# Side-chain swaps in a minibinder against a YciI family protein

The target was a YciI family protein from Pseudomonadota.

Target sequence: MKVMVMVRATRDSEAGVPPKPGMLEAMGKFNEELMKAGLIKDADGFKPSSFGKRVHFDGASRTMKDGPFPVNETIAGYWIWDVKDMAQAVEWVKKCPNPMPGPSDIEIRPVYSAEEFAELMKKNG

Starting minibinder: MELDRRRLRRLVRKARRKRVSRRFIREMVEIVDAFHEEGLDANAVIRVYERALKFADEGGRELRLFMAPILGIYLAPPIPYFERR

Structure prediction before any mutation:
């Protein structure tokens, strides 16, 4: 199954605070294990939300706002993994070094399969 | 902290032997130099790239997948080099 693994933003990532000593190498070791396991299907990191734009939809209205946005509404980066189940994804995430200088969250969200989407459409149809 | 230029040269030679693109190698050296100029741990960046090269492929996709989250999450901060990207 596919999961999106989101590194939630923090005040530090939004402010561009550099990583603690040793964090780059620790994250490199973690990514090496993910690559060996063949789990990584996609990945990227984001600039702070001050570089972002948000378009609000309301009926026919389309209004734009420049960042920055509230920290709790943004992410710093992501992976897409192909895992057996959510339990496997959680176990891998628990091995990840904390990507932030302080407390942080990595959020895991399952992605609909075509079969799951088709089943959902039957229930709503 | 002093930049390990011998190790950087070995990294470049290894990347060339693995047929990593000239553009990727140039960007790699620029990122290492940018870290050094900002007083950050450029030698750690060299070591991360050494690790990533284990997965180098002809398309460069695996190498980009390895480095992109690391560079984006940790390296977007006040280094002027990344503001241009």
């Amino acid at each position: 199954m596919k999961v999106m693994v989101m590194v939630r933003a923090t005040r530090d990532s939004e402010a561009g605070v550099p990583p603690k000593p040793g964090m780059l190498e620790a994250m490199g070791k973690f990514n090496e294990e993910l690559m060996k396991a063949g789990l990584i299907k996609d990945a990227d990191g984001f600039k702070p939300s001050s570089f972002g734009k948000r378009v609000h939809f309301d009926g026919a209205s389309r209004t734009m706002k420049d960042g920055p946005f509230p920290v709790n509404e943004t992410i710093a980066g992501y992976w897409i993994w192909d895992v057996k189940d959510m339990a496997q994804a959680v176990e891998w995430v628990k091995k990840c070094p904390n990507p932030m200088p302080g407390p942080s969250d990595i959020e895991i969200r399952p992605v609909y399969s075509a079969e799951e989407f088709a089943e959902l459409m039957k229930k709503n149809g | 902290m002093e930049l390990d230029r011998r190790r950087l040269r070995r990294l470049v030679r290894k990347a060339r032997r693995k047929r990593v693109s000239r553009r990727f190698i140039r960007e790699m050296v620029e990122i290492v130099d940018a870290f050094h100029e900002e007083g950050l741990d450029a030698n750690a960046v060299i070591r991360v790239y050494e690790r990533a090269l284990k997965f180098a492929d002809e398309g460069g996709r695996e190498l980009r997948l390895f480095m992109a989250p690391i560079l984006g999450i940790y390296l977007a901060p006040p280094i002027p080099y990344f503001e241009r990207r």

All structures and binding effects described here came from computation, with none measured experimentally.

## p.Phe55Gln + p.Ile70Leu

This mutant scored far below the starting design. Binder Phe55, in helix 3, had rested on target Glu32, Met35 and Lys36, and Ile70, in helix 4, on target Met27 and Asn31. Glutamine replaced a broad nonpolar ring with a polar amide, and leucine moved a branch point. No reliable complex emerged to show which mattered.

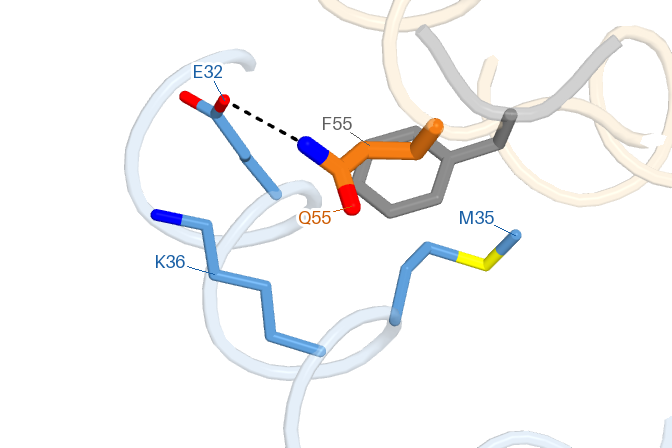
The p.Phe55Gln swap beside target Glu32, Met35 and Lys36, with the old side chain gray, the new one orange and target residues blue. Only one of the repeated predictions is pictured each time, with dashes for its possible hydrogen bonds; the text goes by what most predictions agree on, which may be fewer bonds.

## p.Phe66Tyr + p.Glu83Leu

The pair was predicted to be deleterious. In helix 4, binder Phe66 had lain against target Gly28, Asn31, Glu32 and Met35. Tyrosine added a hydrogen bond to the Gly28 backbone but stopped packing on Asn31, and binder Arg51 lost its packing on Gly28 and Glu32, perhaps displaced by the hydroxyl. Leu83 gave up glutamate's marginal contact with target Lys47 and Phe51.

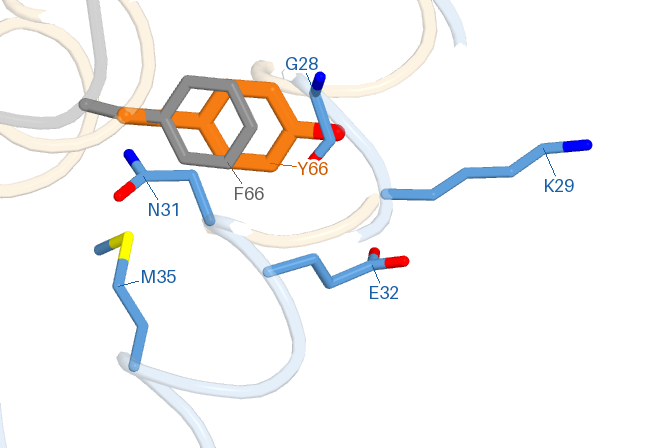
The p.Phe66Tyr swap with target Gly28, Lys29, Asn31, Glu32 and Met35.

## p.Phe66His + p.Ile70Thr

A large predicted loss followed, and the binder could not be placed with confidence. Both swaps put smaller, more polar side chains against the target helix bearing Met27 and Met35, plausibly removing hydrophobic packing that held helix 4 there.

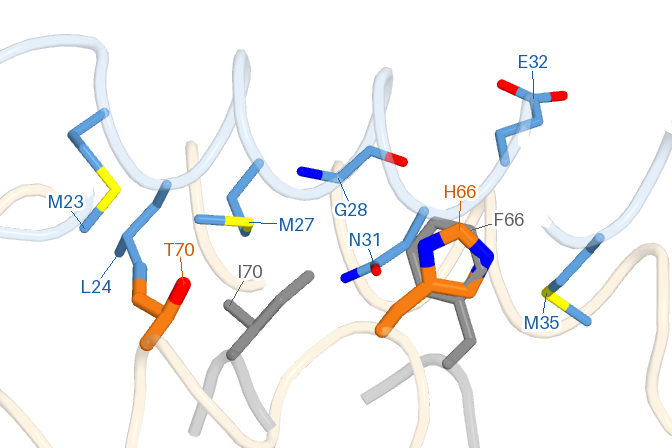
The p.Phe66His + p.Ile70Thr swaps facing target Met27, Gly28, Asn31, Glu32 and Met35.

## p.Phe66Trp + p.Gly72Phe

This mutant was far inferior by the score, again without a trustworthy model of the complex. Tryptophan may have been too bulky for the spot over target Gly28. Equally, binder Gly72 had just grazed target Gly45 and Phe46, where a new ring may have found no room.

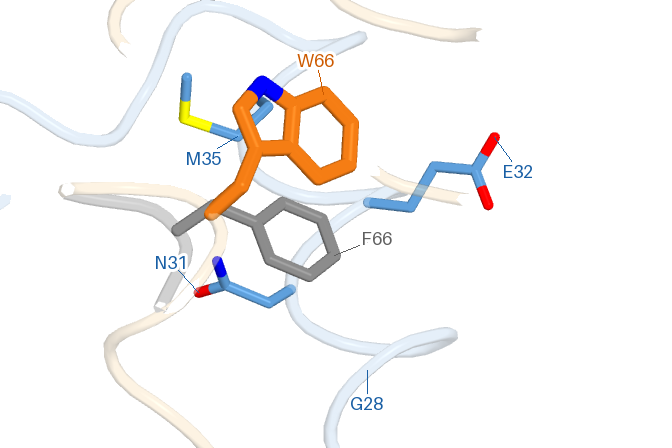
The p.Phe66Trp swap against target Gly28, Asn31, Glu32 and Met35.

## p.Ile70Phe + p.Arg85Glu

These swaps were predicted to be neutral, so the starting design stayed. Phe70 kept target Met27 and exchanged Asn31 for Leu24 and Gly28, suggesting that this site could accept a larger hydrophobe. At the binder's C terminus, Glu85 lost the backbone hydrogen bond that arginine had made to target Lys47.

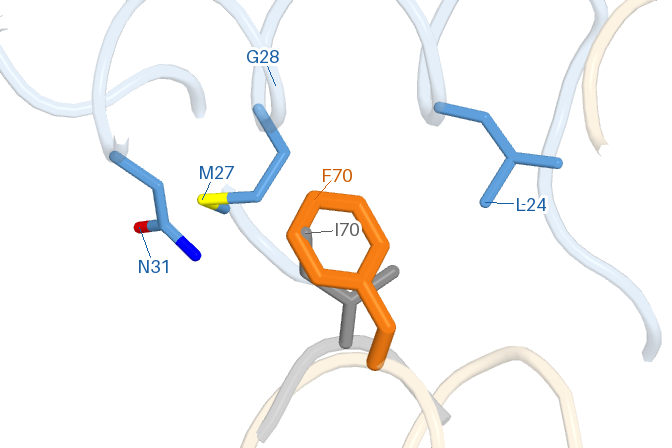
The p.Ile70Phe swap among target Leu24, Met27, Gly28 and Asn31.

## p.Phe55His + p.Glu83Ser

The mutant scored far below the starting design. Binder His55 hydrogen-bonded to target Glu32 and packed against it, but no longer covered Met35 or Lys36. A polar bond was probably poor compensation for that nonpolar surface. Ser83 remained peripheral, just brushing target Lys47.

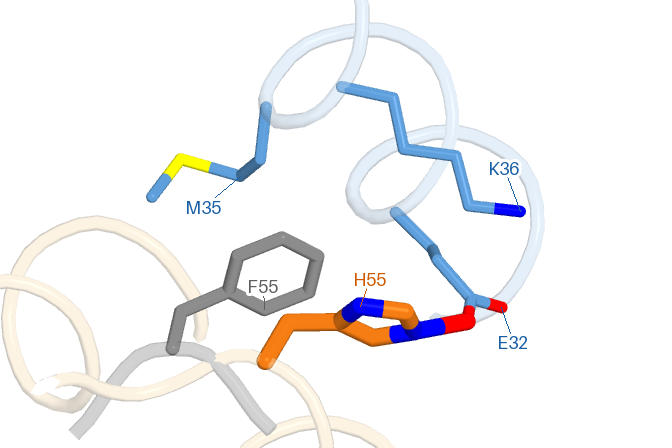
The p.Phe55His swap near target Glu32, Met35 and Lys36.

## p.Phe35Tyr + p.Glu62Gly

The pair brought a predicted gain and became the best design so far. In helix 2, binder Tyr35 packed on target Leu24 as phenylalanine had. In helix 4, Gly62 gave up most of glutamate's contact with target Met35, while nearby binder Arg64 gained a salt bridge to target Asp42. Removing an acid may have suited this acidic neighborhood, although neither swap was tested alone.

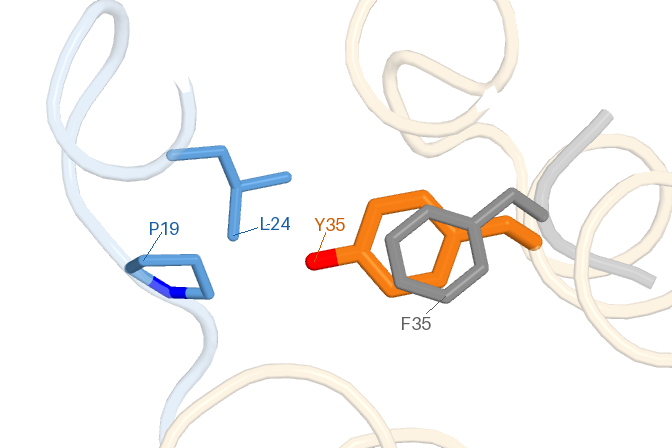
The p.Phe35Tyr swap beside target Pro19 and Leu24.

## p.Phe55Asp + p.Ile73Leu

Against the new best design, this mutant was a large predicted loss. Binder Asp55 lost target Met35 and Lys36 and put a negative charge beside Glu32, a likely repulsion. In helix 4, Leu73 retained isoleucine's contacts with target Val7 and Ala76 but not Gly77, apparently the milder change.

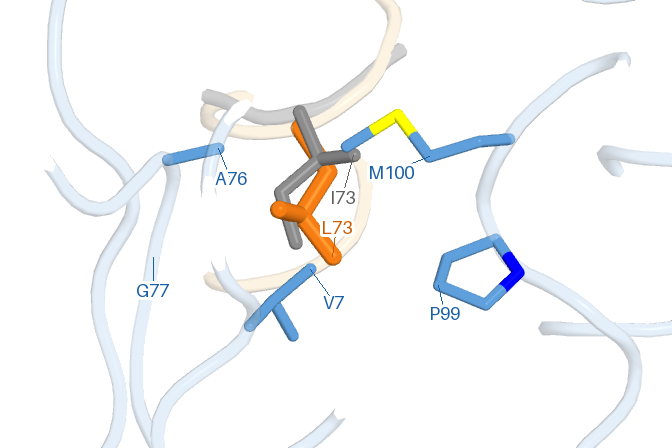
The p.Ile73Leu swap with target Val7, Ala76, Gly77, Pro99 and Met100.

## p.Arg47Glu + p.Phe55Leu

These swaps were predicted to be strongly deleterious, and no dependable binding pose was found. Binder Arg47, in helix 3, had formed a salt bridge with target Glu25, which a glutamate would be expected to repel. Leu55 stayed hydrophobic but lacked the ring's flat face. Either could have caused the loss.

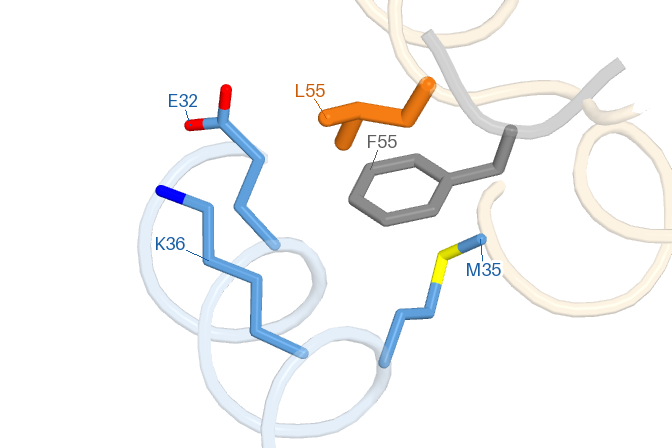
The p.Phe55Leu swap opposite target Glu32, Met35 and Lys36.

## p.Lys14Glu + p.Pro78Ala

This mutant was superior by the score and became the best design so far, retaining the Tyr35 and Gly62 swaps. Binder position 14, in helix 1, had no stable target contact before or after, and Ala78, in helix 4, lost proline's packing on target Pro18. Elsewhere, binder Ala44, Pro69 and Ile70 gained contacts with target Leu24, Trp79 and Asn31, respectively, while others loosened. The swapped residues' own contacts did not explain the gain.

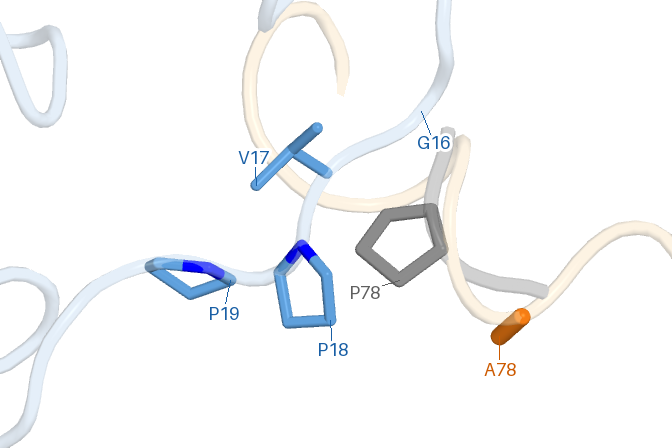
The p.Pro78Ala swap alongside target Gly16, Val17, Pro18 and Pro19.

## p.Leu65Phe + p.Tyr74Trp

Enlarging these helix 4 residues gave a large predicted loss. Binder Phe65 kept target Ile40 and Asp42 but traded Met35 for Lys41. Trp74 preserved tyrosine's hydrogen bond to the target Pro99 backbone and its packing on Pro19 and Met27, yet lost Met23 and Leu24. The extra bulk seemingly fitted less well at one or both sites.

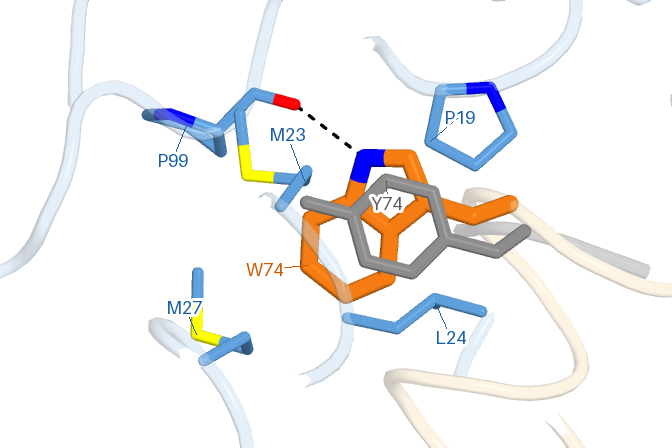
The p.Tyr74Trp swap among target Pro19, Met23, Leu24, Met27 and Pro99.

## p.Tyr35Ile + p.Lys54Leu

The mutant scored far below the best design so far. Binder Ile35 no longer reached target Leu24, and Leu54, in helix 3, could not replace lysine's salt bridge to target Glu32. A nonpolar contact and a charge pair thus disappeared together, and their costs could not be separated.

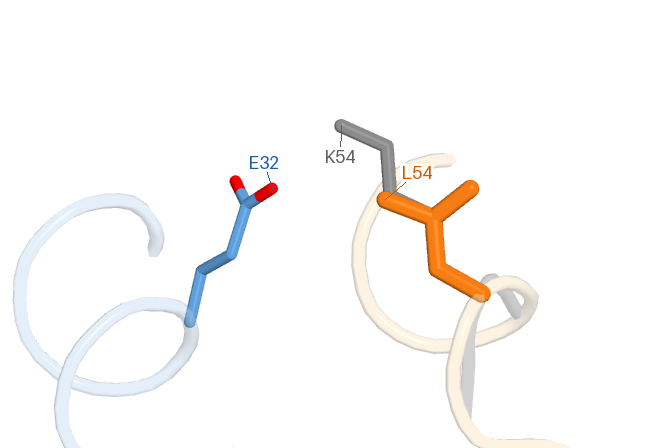
The p.Lys54Leu swap next to target Glu32.

## p.Gly62Ser + p.Phe66Tyr

This combination was inferior by the score. Binder Ser62, like glycine, hardly met target Met35. Tyr66 hydrogen-bonded to target Glu32 and the Gly28 backbone, but again stopped packing on Asn31, and binder Arg51 again lost its contact with Gly28. The recurrence suggested that the hydroxyl disturbed more than it contributed.

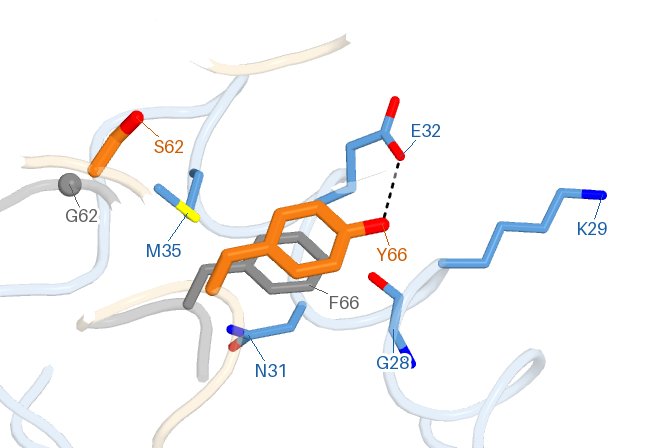
The p.Gly62Ser + p.Phe66Tyr swaps with target Gly28, Lys29, Asn31, Glu32 and Met35.

## p.Ile70Leu + p.Glu83Ala

The result was a predicted loss. Binder Leu70 only skimmed target Met27 and Asn31, where isoleucine had packed, while position 83 stayed in marginal contact with target Phe51. Shape therefore seemed to matter at position 70, beyond hydrophobicity alone.

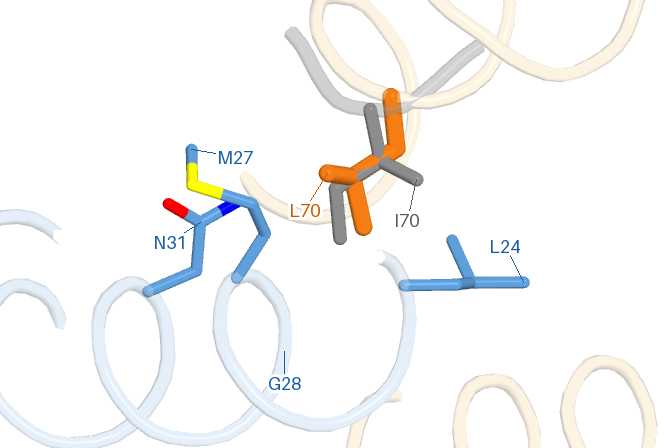
The p.Ile70Leu swap near target Leu24, Met27, Gly28 and Asn31.

## p.Tyr35Phe + p.Lys54Arg

This mutant scored about level with the best design so far and was not carried forward. Binder Arg54 preserved the salt bridge to target Glu32, suggesting that either basic residue could serve. Phe35 touched target Leu24 more lightly, and the tyrosine hydroxyl appeared dispensable in this pairing.

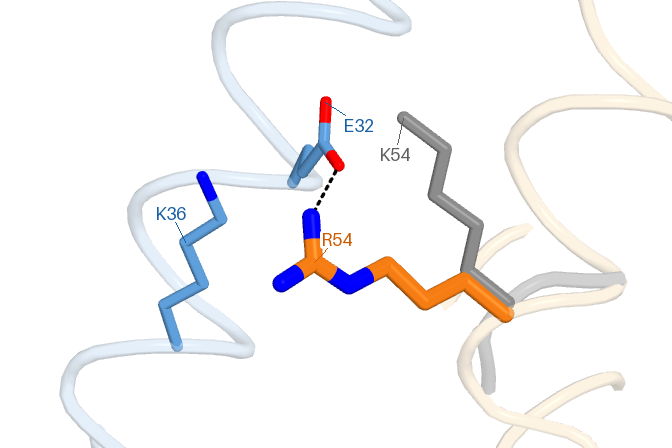
The p.Lys54Arg swap by target Glu32 and Lys36.

## p.Tyr35Lys + p.Glu83Trp

The pair was predicted to be strongly deleterious. Binder Lys35 lost target Leu24, as isoleucine had, and binder Leu40 and Ala44 came away from target Pro18 and Leu24. Trp83 gained packing on target Lys47, evidently too little to compensate. A ring at position 35 may have helped to support this edge of the interface.

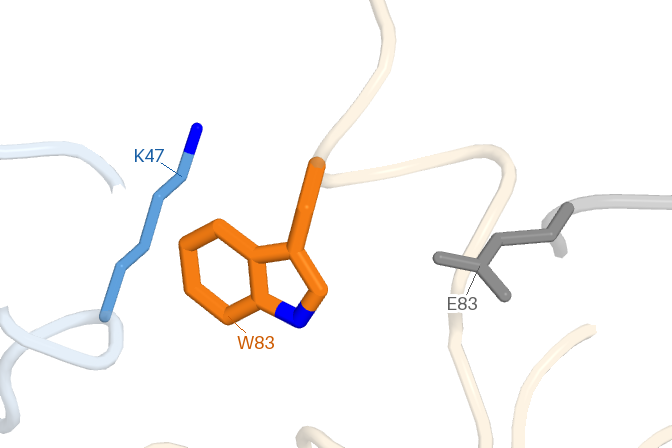
The p.Glu83Trp swap at target Lys47, with the old binder laid onto the new pose.

## p.Leu40Ile + p.Ile73Met

This mutant scored below the best design so far. In the loop after helix 2, binder Ile40 still packed on target Pro18, while Met73 kept target Val7 and added Trp79. Binder Tyr35 and Arg51 lost packing on target Leu24 and Glu32, but the swapped residues' contacts offered no clear explanation.

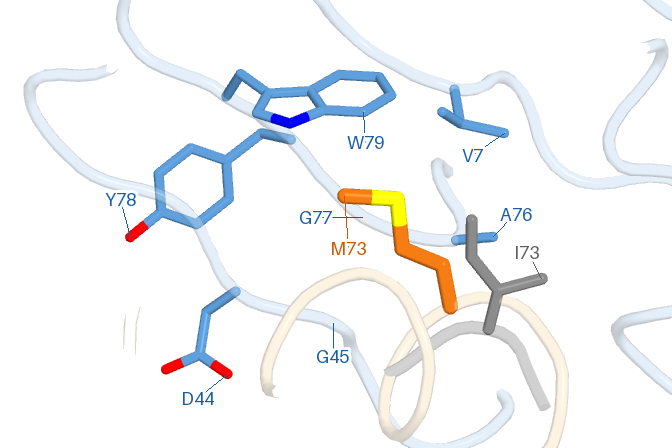
The p.Ile73Met swap with target Val7, Asp44, Ala76 and Trp79.

## The final design and what the target wants

The best design overall carried p.Lys14Glu + p.Phe35Tyr + p.Glu62Gly + p.Pro78Ala. It scored far above the starting design, with a confidently predicted interface.

Final minibinder: MELDRRRLRRLVREARRKRVSRRFIREMVEIVDAYHEEGLDANAVIRVYERALKFADEGGRGLRLFMAPILGIYLAPAIPYFERR

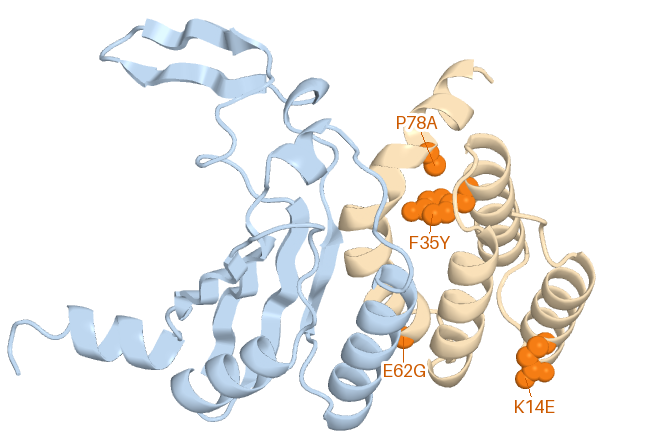
The final complex, with the target pale blue, the binder pale orange and side chains that differ from the start as orange spheres.

The predictions favored nonpolar packing along the target helix from Met23 to Lys36, although paired swaps left each residue's share uncertain. On the binder, that meant Phe55 over target Met35 and Lys36, Phe66 over Gly28 and Asn31, isoleucine or perhaps phenylalanine at 70 against Met27, and an aromatic ring at 35 beside Leu24. Binder Leu65, Ile73 and Tyr74 extended the interface to target Ile40, Val7 and Pro99, respectively.

The predictions also favored positive charge facing the target's acids, with binder Arg47 at Glu25, and Arg51 plus lysine or arginine at 54 at Glu32. Gains came with swaps at the margins or outside the interface. They argued against acids opposite those glutamates, polar replacements for the central phenylalanines, and extra bulk at binder positions 65, 66 and 74, even where the new side chain offered a hydrogen bond.